Client: The target is an archaeal glucose-6-phosphate isomerase, with this sequence: MILNMANSAKIINDSEMKNEKMTSCGKLKVHFADDFREVVVNRIDTGCSTKSHYHNKETQIYLIVEGEGLMKIKNKRTGKVESKNVCSLSTILIPPNHVHQLINIGSSVLVHYEICTPPWREDDELFEEF

The starting antibody Fv, numbered sequentially along each chain, is: VH: QVQLQESGPGLVAPSQSLSITCTVSGFSLTKYNVNWVRQPPGKGLEWLGMIFGDDKTLYNSALKSRLSISKDNSKSQVFLKMNSLHTDDTARYYCARSDRGIMDYWGQGTTLTVSS VL: DIVLTQSPASLSASVGETVTITCRASGNVADLVAWYQQKQGKSPQLLVYYADKLEDGVPSRFSGSGSGTQYSLKINSLQPEDFGSYYCQHSYGKHKTFGGGTKLEIK

Modelled complex:
């Protein structure tokens, strides 16, 4: 059964988006959402990082647009932790039940897309230290 | 202009059911969440529950068996239903818009008195 | 469910004083704490979100701080319009909880 999938093409330029929202580490704009996915652009301020967290249902893909980051990911089932520097054109797949944190280690804003499947929900963002 | 307005029955007998309507304007119920919060006379605020843009709901765990939150997006209305009322349910009932857990706009509230 | 313990329950202070209200969570709420002001007979109004972010239009004499399980609201140089009740609230997980409130009265 197809729920509310988008039925028309969309082209969205970030500069045209008017609804910027504050986050704990910067700001975001939601470009697109339907019943199956949500596409967000995050900006992480210099000297800031996301809180370490995981999701029970949501898979996220981060696409780094600009800046320098350190990505940390822990598989909750195995306890395995990975850390890797990321930059423009880096792709990060974050399955459910993986603790993750993106740290801005550069001298400018860290910009990345976040693609959530299914869409992000505030009750599916659970904080946990590594 | 973001506005929320509650309307309800005012006075209800014990064991009856409550139905309160929150009518909103200036935002879409598909893009923002709506919370229900109550305040007994002279007491603090108590979160009752919320409805998401996609119609999923969360409830205060102590009240969950008696609460139902629903909405009609086309009428810009959110509904709170509470069954099996007690005199302790006497309170002012608010609806409040939220985004990412932040309740930035509140209605003026409507008073419910549960009395025989 | 995470319980928020707010203290003091009531506080008397004079105009010009600085006061601090605290909010302790029974578990880590990861800075997802907001503070609301409620004047008598009125709806709550958002002051602070994400522990330390000031809502637009709120005077800079208000500030929030804290992390983990301990959070505070500070009001510098109290003004007559600041008297009323204050509530902390967390939005972590599947439930939201308010603190018990702090009534701030004129001494």
């Amino acid at each position: 059964m197809i729920l509310n999938m988008a039925n028309s093409a969309k082209i969205i330029n970030d500069s045209e988006m008017k609804n910027e929202k504050m986050t704990s580490c910067g700001k975001l704009k939601v470009h697109f959402a339907d019943d199956f996915r949500e596409v967000v652009v995050n900006r992480i301020d210099t000297g800031c990082s996301t809180k370490s967290h995981y999701h029970n249902k949501e898979t996220q893909i981060y696409l780094i647009v600009e800046g320098e980051g350190l990505m940390k990911i822990k598989n909750k089932r195995t306890g395995k932790v990975e850390s890797k520097n990321v930059c423009s054109l880096s792709t990060i797949l974050i399955p459910p039940n993986h603790v993750h944190q993106l740290i801005n280690i550069g001298s400018s804003v860290l910009v990345h897309y976040e693609i959530c499947t299914p869409p992000w929900r505030e009750d599916d963002e659970l904080f946990e230290e590594f | 202009q973001v506005q929320l307005q509650e309307s309800g029955p005012g006075l209800v007998a014990p064991s009856q059911s409550l139905s309160i309507t929150c009518t909103v304007s200036g935002f879409s119920l598909t893009k923002y969440n709506v919370n229900w919060v109550r305040q007994p006379p002279g007491k603090g605020l108590e979160w009752l529950g919320m409805i998401f843009g996609d119609d999923k709901t969360l409830y205060n765990s102590a009240l969950k068996s008696r609460l139902s939150i629903s909405k009609d997006n086309s009428k810009s209305q959110v509904f709170l239903k509470m069954n099996s009322l007690h005199t302790d349910d006497t309170a002012r009932y608010y609806c409040a818009r939220s985004d990412r857990g932040i309740m930035d706009y509140w209605g003026q509230g409507t008073t419910l008195t549960v009395s025989s | 469910d995470i319980v928020l313990t707010q203290s003091p329950a009531s506080l008397s202070a004079s105009v010009g004083e600085t006061v601090t209200i605290t909010c302790r969570a029974s578990g880590n709420v990861a800075d997802l704490v907001a503070w609301y002001q409620q004047k008598q007979g009125k709806s709550p109004q958002l002051l602070v979100y994400y522990a330390d972010k000031l809502e637009d239009g709120v005077p800079s004499r208000f500030s929030g701080s804290g992390s983990g399980t301990q959070y505070s609201l500070k009001i510098n140089s109290l003004q007559p319009e600041d008297f009323g009740s204050y509530y902390c609230q967390h939005s972590y997980g599947k439930h939201k909880t308010f603190g018990g409130g702090t009534k701030l009265e004129i001494k």

Where do they meet?

Consultant: Mostly at target loops, around Lys21 to Ser24, Lys51, and Trp120 to Phe127, with strand residues Leu28, Val30, Glu38 and Val40 alongside. Every structure and outcome here is a prediction, untested by experiment.

Client: What happens with heavy-chain Asp54 to Arg plus light-chain Gly93 to Lys?

Consultant: The variant is predicted to bind far worse. Asp54, in CDR-H2, forms a salt bridge with target Arg121, while Gly93, in CDR-L3, grazes target Glu122 and Asp123. The variant has no reliable pose. Repulsion between arginines is plausible, but either mutation could be responsible.

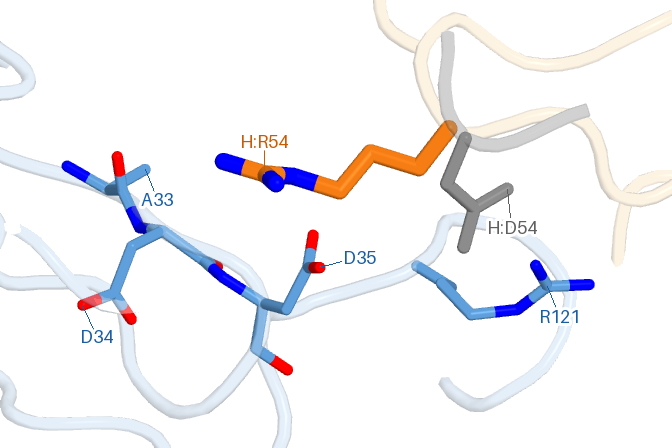
Heavy-chain Asp54 to Arg, overlaid on the earlier pose near target Asp34, Asp35 and Arg121, with the old side chain gray, the new orange and the target blue. These views use one predicted model apiece and draw its polar contacts as dashes; only those that persist from model to model count as bonds in the text.

Client: And light-chain Asp31 to Trp?

Consultant: It is predicted to be severely damaging. This CDR-L1 aspartate pairs with target Lys51. Tryptophan removes the charge and adds bulk, either of which might explain why no convincing pose emerges.

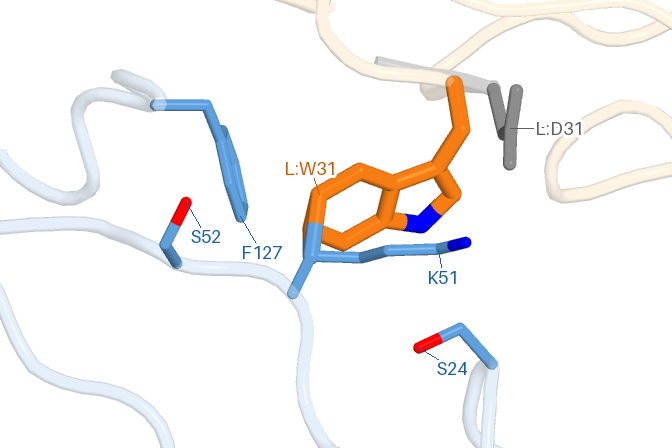
Light-chain Asp31 to Trp, with target Ser24, Lys51, Ser52 and Phe127.

Client: How about its neighbor, light-chain Ala30 to Tyr?

Consultant: That is superior by the score and becomes the template, the design that further mutations build on. Both residues rest against target Phe127, but a ring probably covers it better than a methyl group.

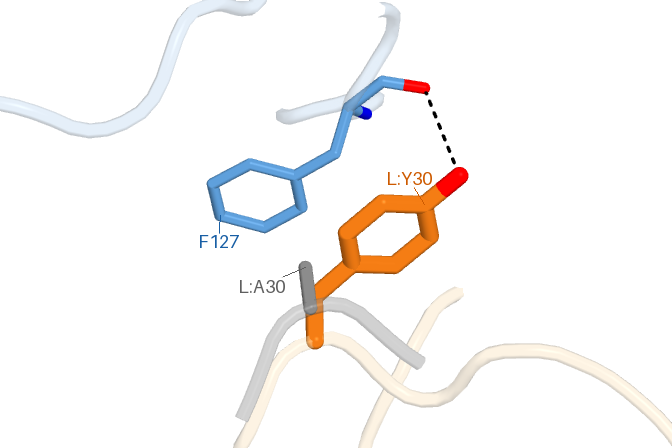
Light-chain Ala30 to Tyr, with target Phe127.

Client: Then light-chain Tyr30 to Leu?

Consultant: Predicted binding is much worse, so Tyr30 stays. Its contact with target Phe127 gives way to an uncertain pose. Hydrophobicity alone seems insufficient, though the contacts do not explain why leucine fails where alanine does not.

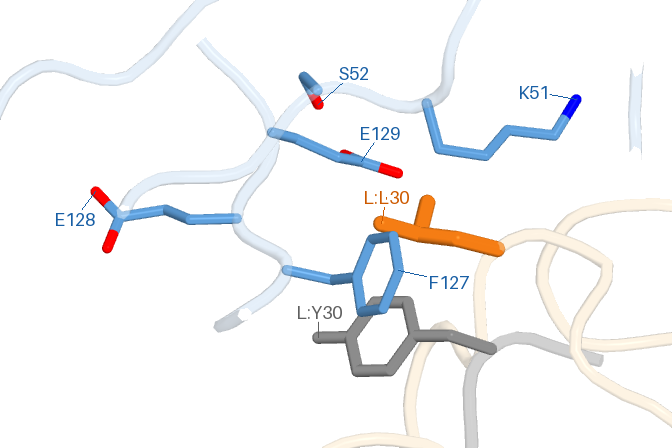
Light-chain Tyr30 to Leu, with target Lys51, Phe127 and Glu128.

Client: What about heavy-chain Asn33 to Tyr with heavy-chain Gly101 to Arg?

Consultant: The pair is predicted to be advantageous and enters the template. In CDR-H1, Asn33's hydrogen bond to target Glu122 gives way to Tyr33 brushing Trp120 and Glu122. In CDR-H3, Arg101 keeps glycine's backbone hydrogen bond to target Glu122, adds bonds to the backbone of Glu122 and Glu125, and forms a salt bridge with Glu125. Heavy-chain Phe52 also gains contact with target Asp123. Arginine suits this acidic loop, but the credit cannot be divided.

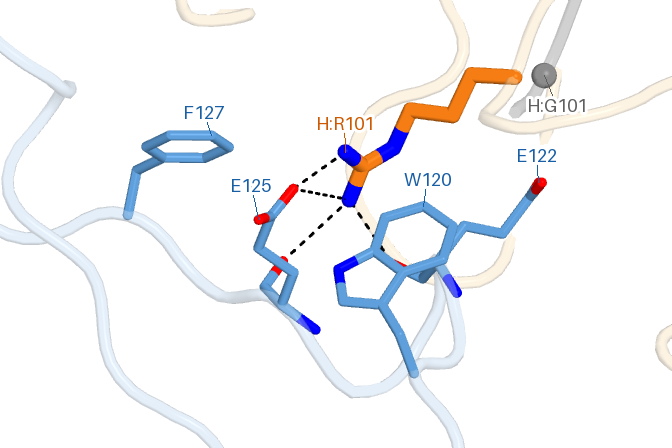
Heavy-chain Gly101 to Arg, with target Trp120, Glu122, Glu125 and Phe127.

Client: How does light-chain Tyr50 to Glu fare?

Consultant: It is predicted to be tolerated, without gain, and is not kept. This CDR-L2 tyrosine lies against target Thr23, whereas glutamate only skims Met22 to Ser24. Heavy-chain Arg101 picks up contact with target Trp120, perhaps compensating.

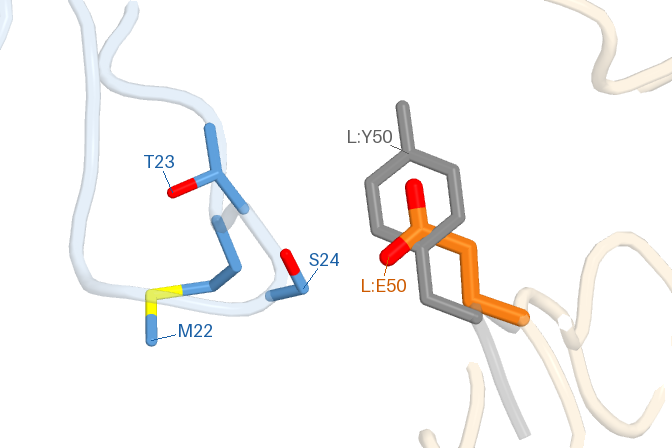
Light-chain Tyr50 to Glu, with target Met22, Thr23 and Ser24.

Client: And heavy-chain Tyr33 to Lys with heavy-chain Arg100 to Gly?

Consultant: This variant is far inferior by the score. Tyr33 touches the target only lightly, but Arg100, in CDR-H3, packs against target Leu28 and Trp120 and pairs with Glu38. No dependable pose remains. Losing that side chain is a likely cause, though Lys33 may contribute.

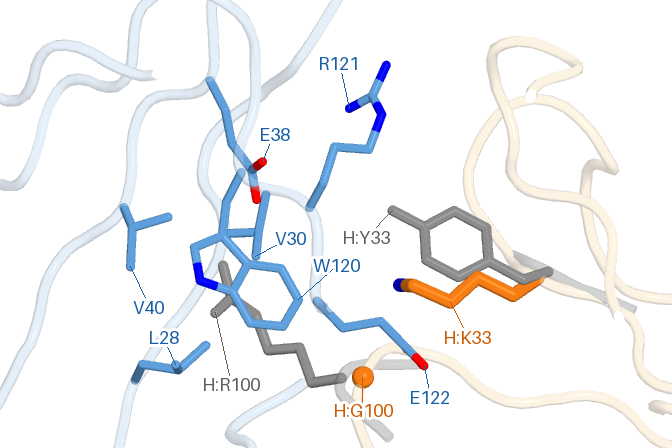
Heavy-chain Arg100 to Gly and Tyr33 to Lys, overlaid on the earlier pose near target Leu28, Glu38, Trp120 and Glu122.

Client: What does heavy-chain Lys56 to Asp do?

Consultant: It is predicted to bind better and is carried forward. The CDR-H2 lysine sits near a like charge, target Lys57. Aspartate instead joins heavy-chain Asp54 in pairing with target Arg121, apparently turning repulsion into attraction. Elsewhere, light-chain Lys94 gains a salt bridge to target Asp123, and heavy-chain Asp99 loses one to target Lys21.

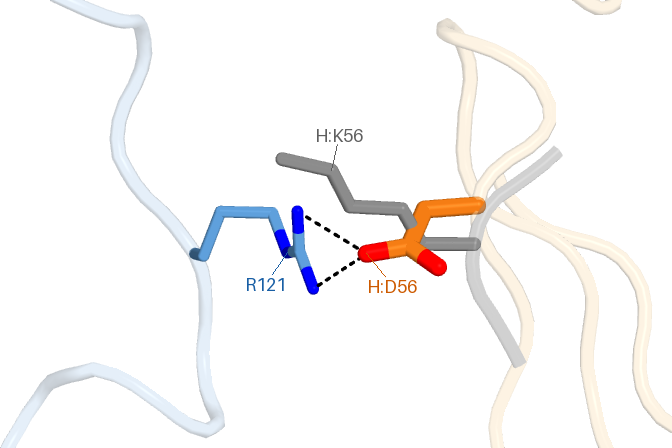
Heavy-chain Lys56 to Asp, with target Arg121.

Client: And heavy-chain Arg100 to His?

Consultant: The prediction is that it binds worse. Histidine still contacts target Leu28 and Trp120, but the Glu38 salt bridge disappears, as does the backbone hydrogen bond from heavy-chain Arg101 to target Glu122. The position seems to need arginine's charge and reach.

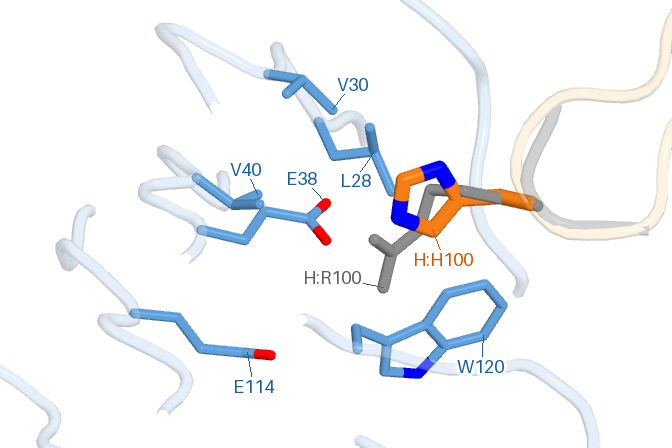
Heavy-chain Arg100 to His, with target Leu28, Glu38 and Trp120.

Client: What if heavy-chain Asp104 to Asn accompanies light-chain Asp31 to Trp?

Consultant: The score is essentially unchanged, so the template stands. Asn104, in CDR-H3, gives up the salt bridge to target Lys21, which heavy-chain Asp99 takes over. Trp31 trades its salt bridge with target Lys51 for packing against Ser24, Lys51 and Phe127. The contrast with Trp31's earlier failure suggests that context matters, but both the template and the accompanying mutation differ.

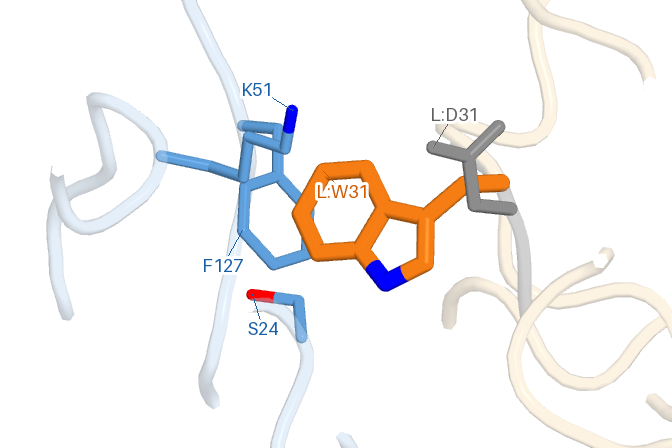
Light-chain Asp31 to Trp, with target Ser24, Lys51 and Phe127.

Client: How about light-chain Tyr30 to Asn?

Consultant: Asparagine is predicted to be tolerated, with no advantage, and Tyr30 remains. Both contact target Phe127, so a ring is not essential in this template. A flat amide may lie against phenylalanine comparably well.

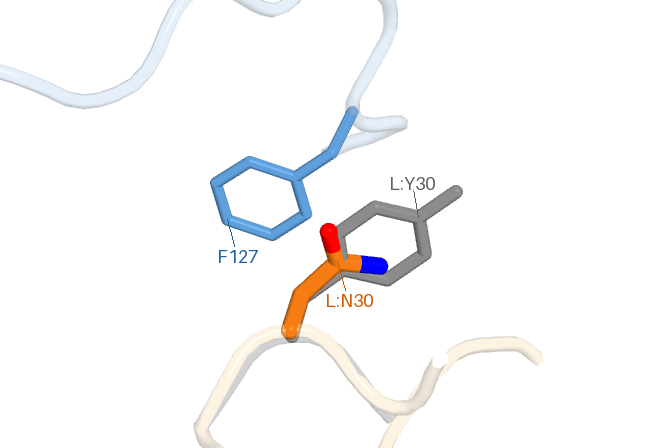
Light-chain Tyr30 to Asn, with target Phe127.

Client: And heavy-chain Arg100 to Thr with light-chain Tyr30 to Met?

Consultant: Together they are predicted to be highly damaging, and no pose can be trusted. Threonine cannot reproduce arginine's salt bridge to target Glu38, and methionine replaces the ring against target Phe127. Both positions have proved sensitive, so either may be at fault.

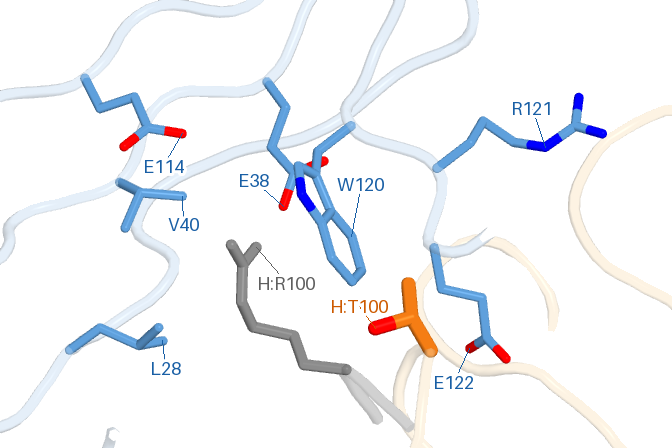
Heavy-chain Arg100 to Thr, overlaid on the earlier pose near target Leu28, Glu38 and Trp120.

Client: What about heavy-chain Lys31 to Arg with light-chain Gly93 to Pro?

Consultant: This variant is superior by the score and becomes the template. In CDR-H1, Lys31 lies near target Lys10, whereas Arg31 packs against target Val30. Pro93 adds a glancing contact with target Leu126 and may stiffen CDR-L3. Light-chain Tyr92 also gains packing with Leu126, while light-chain Lys94 goes from a salt bridge with target Asp123 to simple contact. Neither mutation can be credited alone.

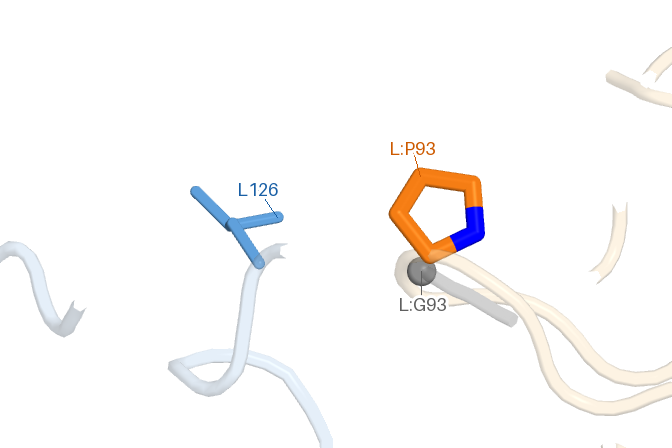
Light-chain Gly93 to Pro, with target Leu126.

Client: And light-chain Tyr49 to Trp?

Consultant: It is inferior by the score. This framework tyrosine packs against target Met22 and hydrogen-bonds to its backbone. Tryptophan keeps only the packing, and among other shifts heavy-chain Tyr33 loses a hydrogen bond to the backbone of target Trp120. Tyrosine's hydroxyl probably matters more than extra ring area.

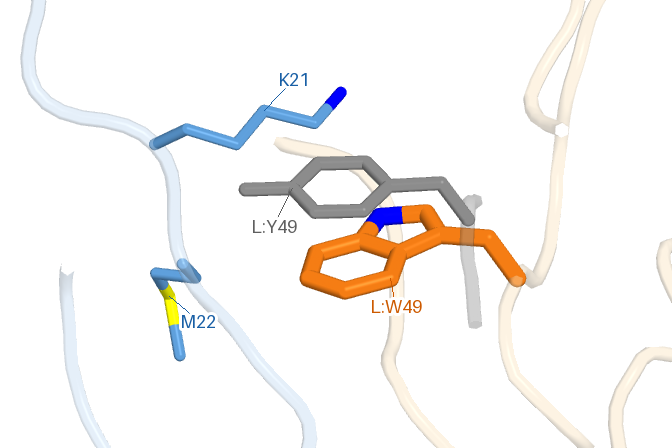
Light-chain Tyr49 to Trp, with target Lys21 and Met22.

Client: How does light-chain Lys53 to Glu fare?

Consultant: The mutation is predicted to be damaging. Both side chains touch target Met22 from CDR-L2, so the contacts offer no explanation. The reversed charge may be unfavorable here.

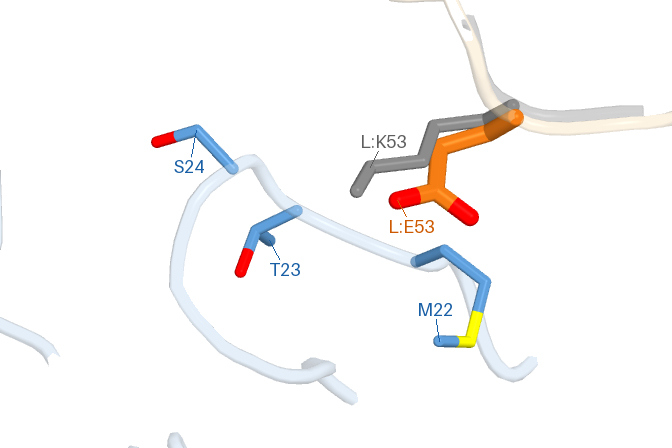
Light-chain Lys53 to Glu, with target Met22, Thr23 and Ser24.

Client: And light-chain Lys96 to Asn?

Consultant: That variant is predicted to bind worse. The CDR-L3 lysine forms a salt bridge with target Glu122, which the shorter, neutral asparagine hardly reaches. Added contact between light-chain Leu32 and target Phe127 apparently does not make up for it.

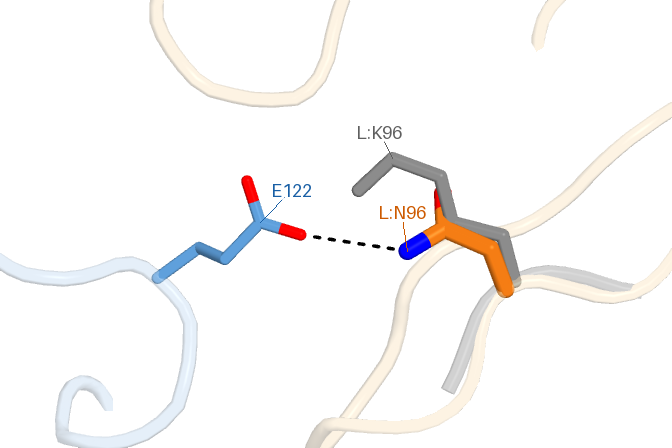
Light-chain Lys96 to Asn, with target Glu122.

Client: What about heavy-chain Arg101 to Tyr?

Consultant: By the score it is level with the template and is not adopted. Tyrosine keeps the hydrogen bonds to target Glu122, replaces the Glu125 salt bridge with a hydrogen bond, and packs against Trp120. A large hydrogen-bonding side chain seems to suffice without a charge.

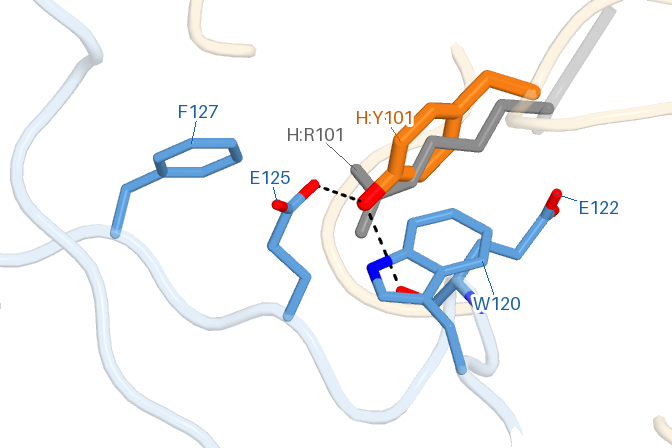
Heavy-chain Arg101 to Tyr, with target Trp120, Glu122, Glu125 and Phe127.

Client: Which design is best overall?

Consultant: The template carrying heavy-chain Arg31, Tyr33, Asp56 and Arg101 with light-chain Tyr30 and Pro93. It is predicted to bind far better than the start, with a confidently modelled interface. Its sequence is: VH: QVQLQESGPGLVAPSQSLSITCTVSGFSLTRYYVNWVRQPPGKGLEWLGMIFGDDDTLYNSALKSRLSISKDNSKSQVFLKMNSLHTDDTARYYCARSDRRIMDYWGQGTTLTVSS VL: DIVLTQSPASLSASVGETVTITCRASGNVYDLVAWYQQKQGKSPQLLVYYADKLEDGVPSRFSGSGSGTQYSLKINSLQPEDFGSYYCQHSYPKHKTFGGGTKLEIK

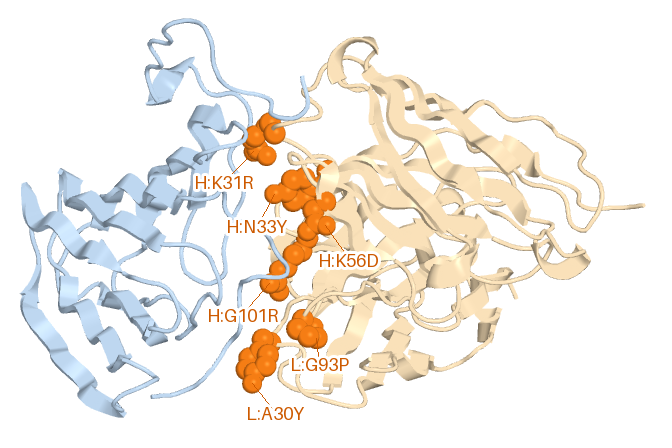
The final complex, with the target pale blue, the binder pale orange and the side chains that differ from the start as orange spheres.

Client: So what does this target want from a binder?

Consultant: The predictions favor matching the charges along its Trp120 to Phe127 loop: aspartates at heavy-chain 54 and 56 for target Arg121, lysine at light-chain 96 for target Glu122, and arginine or tyrosine at heavy-chain 101 for target Glu122 and Glu125. Heavy-chain Arg100 ties target Glu38 to a patch formed by Leu28 and Trp120.

Around that core, they favor tyrosine or asparagine at light-chain 30 beside target Phe127, and light-chain Tyr49 and Lys53 at target Met22. Heavy-chain Arg31 and Tyr33 and light-chain Pro93 have support only as parts of pairs, while light-chain 50 is more forgiving.

They argue against positive charge facing target Arg121, shortening heavy-chain Arg100 or light-chain Lys96, and placing leucine at light-chain 30, tryptophan at light-chain 49 or glutamate at light-chain 53. Tryptophan at light-chain 31 is a risk with no predicted gain.